# Mutations at the interface between a nanobody and an ArsR family regulator

The nanobody covered a mostly helical surface of its target, an ArsR family transcriptional regulator from the TACK group. This surface combined leucines and other nonpolar residues with serines, asparagines and charged side chains. All structures and outcomes described here were predicted by computation, and none was measured in an experiment.

Target sequence: MNEEILTNISVIFNALGNPTRLKILKIVSESSRPLHIKAISRMLKMRYTAVYRHVSILKNAGLVTIYEVGRSRVVSIAKPELINELLNFATKLT

Starting nanobody: QVQLQESGGGLVQAGGSLRLSCAASGGTSGIVAMAWFRQAPGKAREFAAGILWSSGITDYEDSVKGRFTISRDNAKNTMYLQMNSLKPEDTAVYYCAARRGVFQLSLSKESDYNYWGKGTQVTVSS

Residues were numbered sequentially along each chain, without an antibody scheme. Initially, binder CDR3 residues 99–104 made most of the contacts, while binder V32, S54 and S55 met target N84, E81 and E85, respectively. Each design introduced binder mutations into the running best, and these were carried forward only if the design was superior.

## V102→I + Q104→P

Binder V102 lay against target S29, I83, N84 and L87, with a backbone hydrogen bond to S29, and Q104 made backbone hydrogen bonds to target N84 and N88. The design was inferior by the score and had no reliable pose. The effects of the two mutations could not be separated.

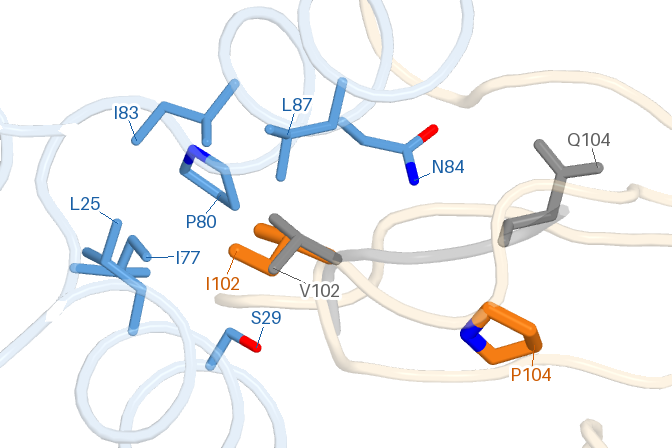
V102→I + Q104→P near target S29, I83, N84 and L87, with old side chains in gray, new ones in orange and target residues in blue. The close-ups each come from a single predicted structure, whose polar contacts are dashed; a bond that most other predictions lack is treated as absent in the text.

## G101→F

Binder G101 only grazed target S29, E30 and N84. Phenylalanine proved inferior by the score, and the binder could not be placed with confidence. The loop may have needed the small size or backbone freedom of glycine.

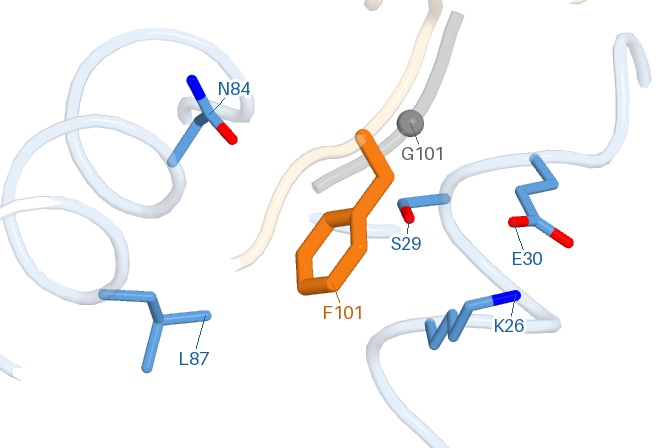
G101→F, overlaid on the earlier pose, near target S29, E30 and N84.

## R99→Y + Q104→P

Binder R99 formed a salt bridge with target E30 but sat near the like charge of target K26. Q104 bonded through its backbone to target N84 and N88. This pair was superior by the score and became the running best.

Y99 rested against target E30 and hydrogen-bonded to it, while P104 lay on target L87, N88 and T91. Elsewhere, binder V102 reached target I77 and R100 bonded to the backbone of target S29, although the CDR2 contacts and the bond from F103 to target N84 disappeared. Relief of charge repulsion and added nonpolar contact may both have contributed.

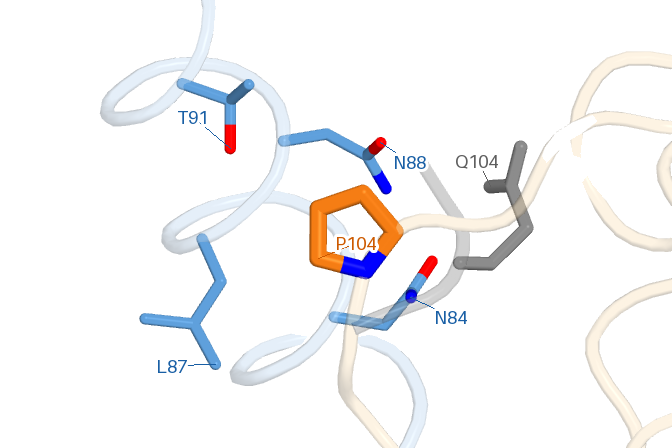
Q104→P beside target N84, L87, N88 and T91.

## Y99→M

Binder Y99 engaged target E30 through packing and a hydrogen bond. With methionine, the design was far inferior by the score and lacked a dependable pose. A flexible thioether probably could not replace the ring and its hydroxyl.

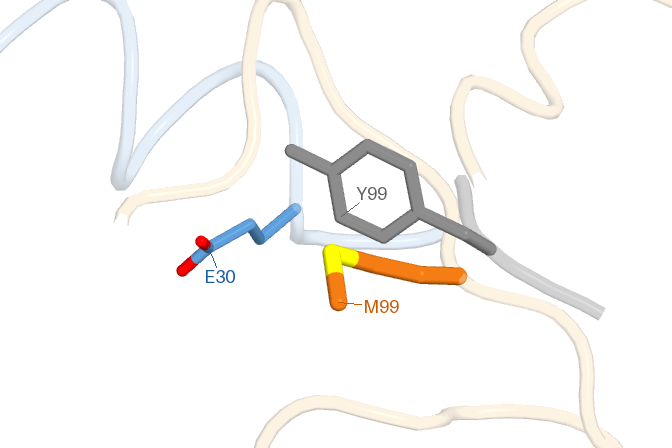
Y99→M beside target E30.

## V102→I

Binder V102 nestled among target S29, I77, P80, I83, N84 and L87, with backbone hydrogen bonds to S29 and N84. By the score, isoleucine alone was inferior. It kept both bonds and gained target L25 while losing I83, an exchange that did not clearly explain the result.

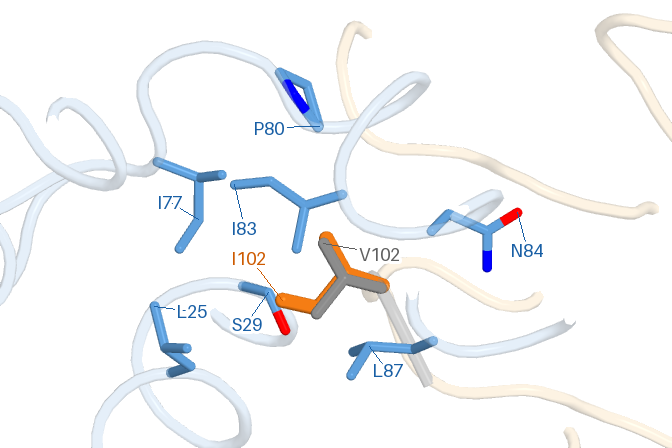
V102→I among target L25, S29, I77, I83 and L87.

## V102→S + P104→I

Binder V102 occupied the largely nonpolar patch around target I83, and P104 covered target L87, N88 and T91. The result was far inferior by the score, with no trustworthy pose. Serine may have left the patch poorly filled, or removing proline may have loosened the loop.

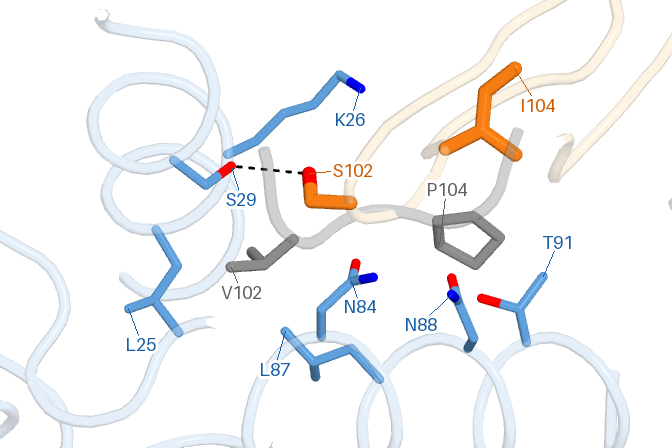
V102→S + P104→I near target S29, N84, L87, N88 and T91.

## V32→R

In CDR1, binder V32 leaned on target N84. Arginine was superior by the score and joined Y99 and P104 in the running best.

R32 retained the N84 contact and added a salt bridge with target E81 and a hydrogen bond to the backbone of target P80. Its length and positive charge probably suited this acidic spot, outweighing the loss of the Y99 hydrogen bond to target E30 and the V102 contact with target I77.

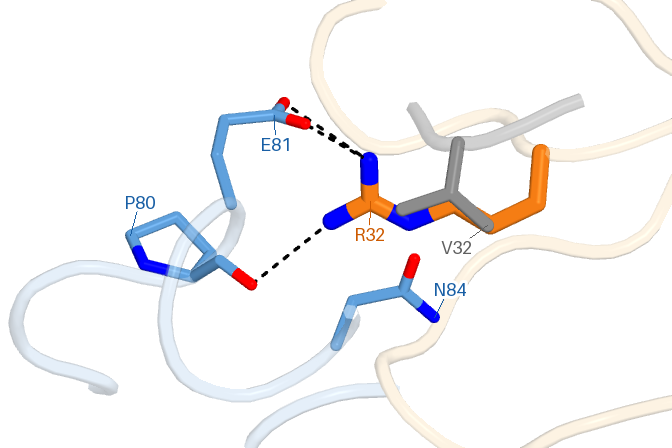
V32→R beside target P80, E81 and N84.

## R100→H + V102→Q

Binder R100 lay along target E30, S31 and S32 and bonded to the S31 backbone, while V102 sat against target I83, L87 and their neighbours. The double mutant was far inferior by the score, and its placement was uncertain. Histidine may have lacked the reach of arginine, and glutamine may have been too polar for the patch.

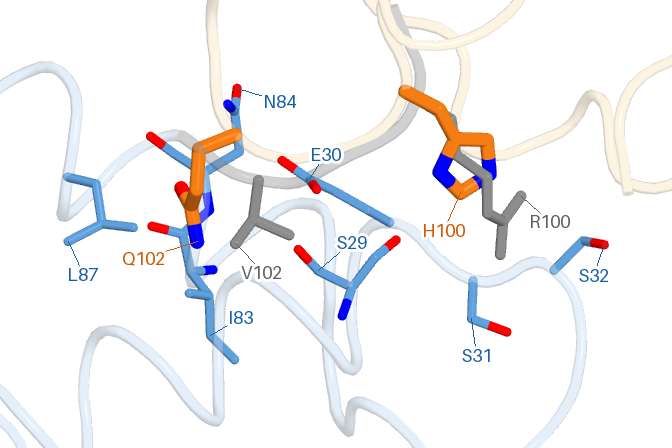
R100→H + V102→Q, overlaid on the earlier pose, near target S31, S32, I83 and L87.

## F103→L + Y115→F

Binder F103 spanned target L22, L25, K26 and L87, and Y115 hydrogen-bonded to the backbone of target E30. By the score, this design was far inferior.

L103 touched only target K26, F115 merely brushed target E30, and binder R32 lost its salt bridge. Although conservative, each mutation removed a plausibly useful feature: a broad ring over the leucines in one case, and a hydroxyl in the other.

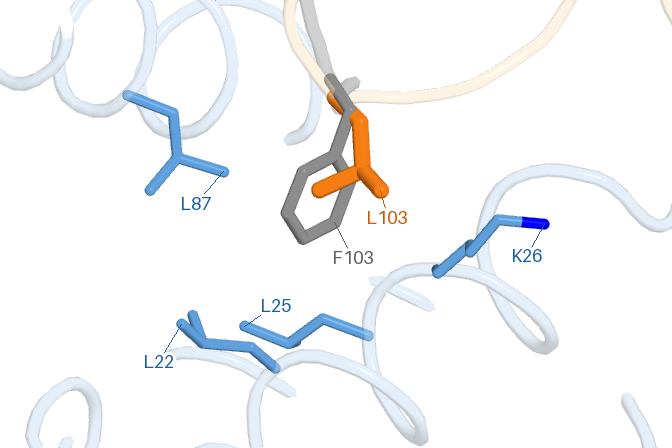
F103→L beside target L22, L25, K26 and L87.

## V102→I + Y115→R

Binder V102 contacted target S29, P80, I83, N84 and L87, while Y115 bonded to the backbone of target E30. The combination was superior by the score, and both mutations entered the running best.

I102 kept the contacts of valine and added target I77. R115 preserved the E30 bond and made another to target S32. Binder Y99 regained its bond to target E30, whereas R32 lost its bond to target P80. Because V102→I alone had been inferior earlier, the gain may have come from R115 or depended on the changed background, but neither possibility was isolated.

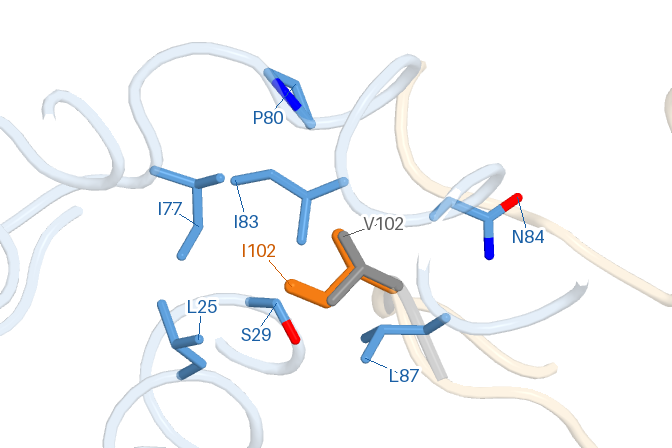
V102→I among target S29, I77, P80, I83 and L87.

## G101→R

Binder G101 made only glancing contact with target S29 and E30. Arginine left the design far inferior by the score, without a credible pose. As with phenylalanine, crowding or backbone strain was a likely cause, despite the nearby acid.

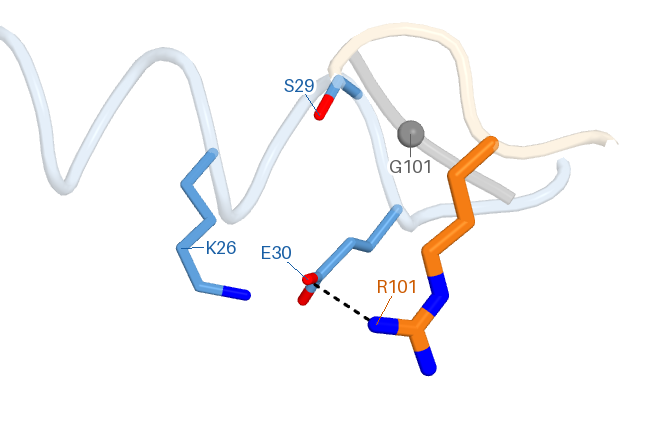
G101→R near target K26, S29 and E30.

## Y99→H

Binder Y99 lay against target E30 and hydrogen-bonded to it. The histidine design was inferior by the score. H99 scarcely reached E30, although binder R100 now rested on that residue and R32 regained its bond to target P80. The smaller ring was probably too short to stand in for tyrosine.

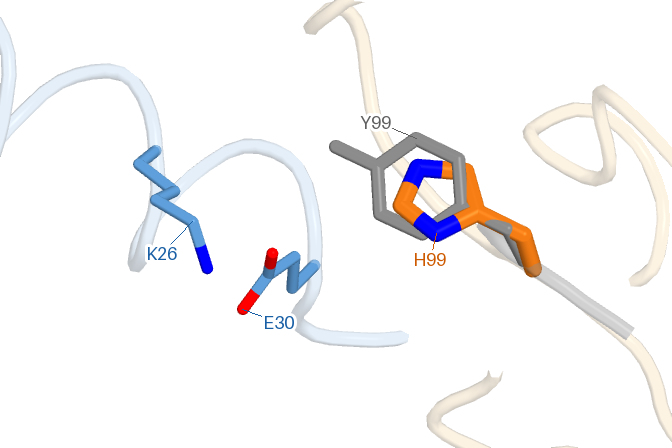
Y99→H near target K26 and E30.

## F103→D + P104→N

Binder F103 covered target L22, L25, K26 and L87, and P104 continued across target L87, N88 and T91. These replacements were far inferior by the score and yielded no reliable pose. Polar groups were presumably costly to bury against the leucines, though the share of each mutation was unknown.

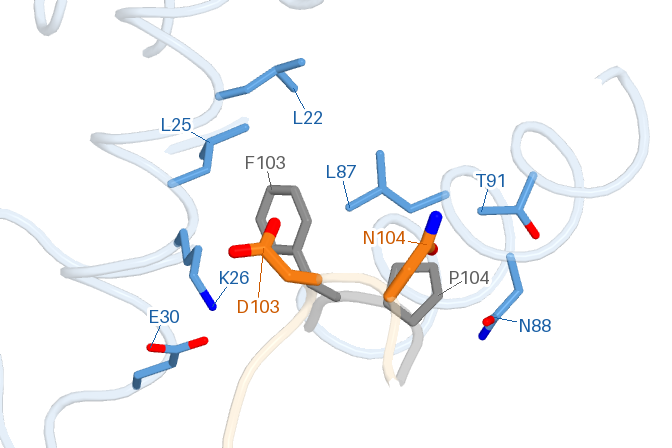
F103→D + P104→N, overlaid on the earlier pose, near target L22, L25, L87 and T91.

## S29→I + R115→Y

The binder's own S29, in CDR1, lightly touched target E81, and R115 bonded to target S32 and the E30 backbone. The design came out inferior by the score.

I29 made no consistent target contact. Y115 kept only the E30 backbone bond, and binder Y99 lost its hydrogen bond to target E30. This fitted a useful role for R115, but the CDR1 mutation could also have mattered.

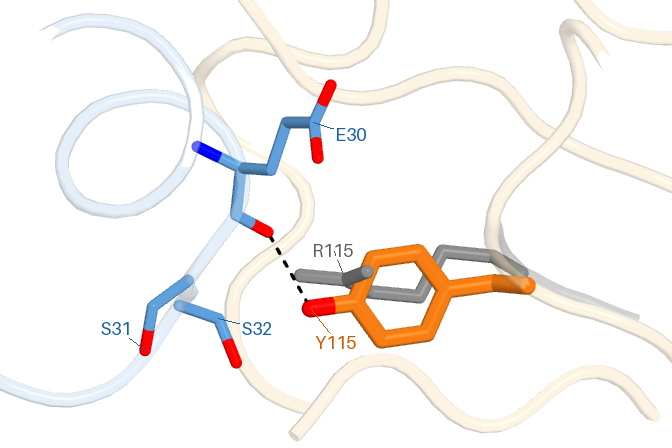
R115→Y beside target E30, S31 and S32.

## R32→P

Binder R32 paired with target E81 and rested on target N84. Proline was far inferior by the score, leaving the pose unresolved. It could not form the salt bridge and may also have distorted CDR1.

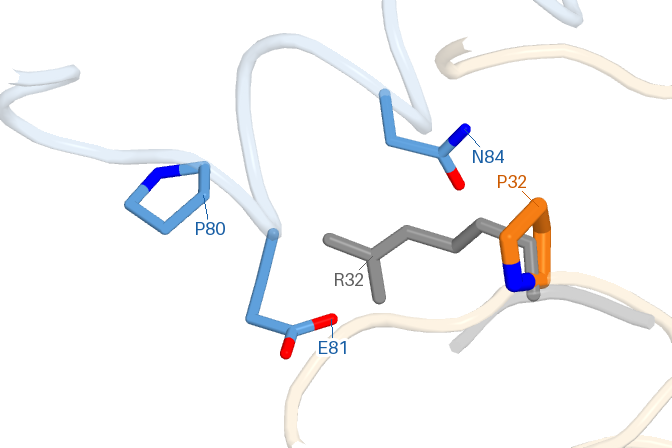
R32→P, overlaid on the earlier pose, near target P80, E81 and N84.

## Y99→L

Binder Y99 supplied both packing and a hydrogen bond at target E30. By the score, leucine was far inferior, and no convincing pose emerged. As with methionine, a nonpolar side chain seemed poorly matched to the glutamate.

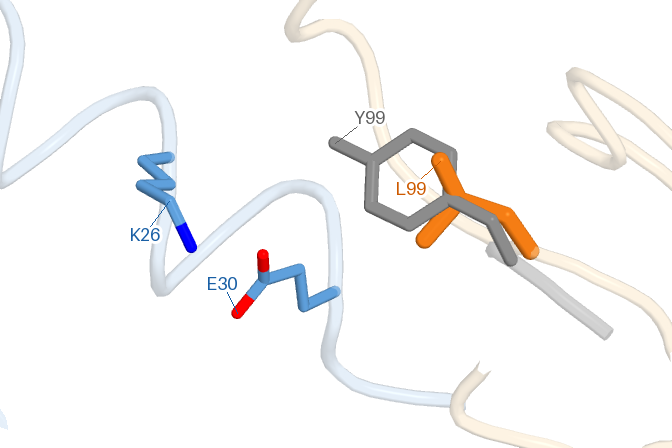
Y99→L near target K26 and E30.

## V32→R + R99→Y + V102→I + Q104→P + Y115→R

The overall best design carried these five mutations. It was far superior to the starting nanobody by the score, and its interface was predicted with moderate confidence.

Final nanobody: QVQLQESGGGLVQAGGSLRLSCAASGGTSGIRAMAWFRQAPGKAREFAAGILWSSGITDYEDSVKGRFTISRDNAKNTMYLQMNSLKPEDTAVYYCAAYRGIFPLSLSKESDYNRWGKGTQVTVSS

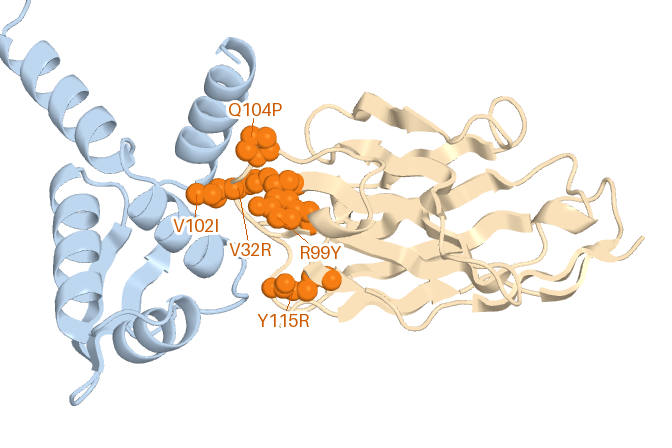
The final complex, with the target in pale blue, the binder in pale orange and side chains that differ from the start as orange spheres.

## What the predictions favored

The predictions favored a nonpolar CDR3 core. Binder position 102 placed a branched aliphatic side chain near target I83 while its backbone bonded to target S29 and N84, and the choice between valine and isoleucine depended on context. Binder F103 covered target L22, L25, K26 and L87, and P104, introduced with Y99, covered target L87, N88 and T91.

Around this core, the favored binder residues were long and polar: R32 at target E81, Y99 at target E30, R100 at the target S31 backbone, and R115 at target E30 and S32. The predictions argued against bulky residues in place of binder G101, proline at 32, and methionine, leucine or histidine at 99. On the less direct evidence of paired mutations, they also disfavored polar side chains at 102–104 and loss of the ring at 103.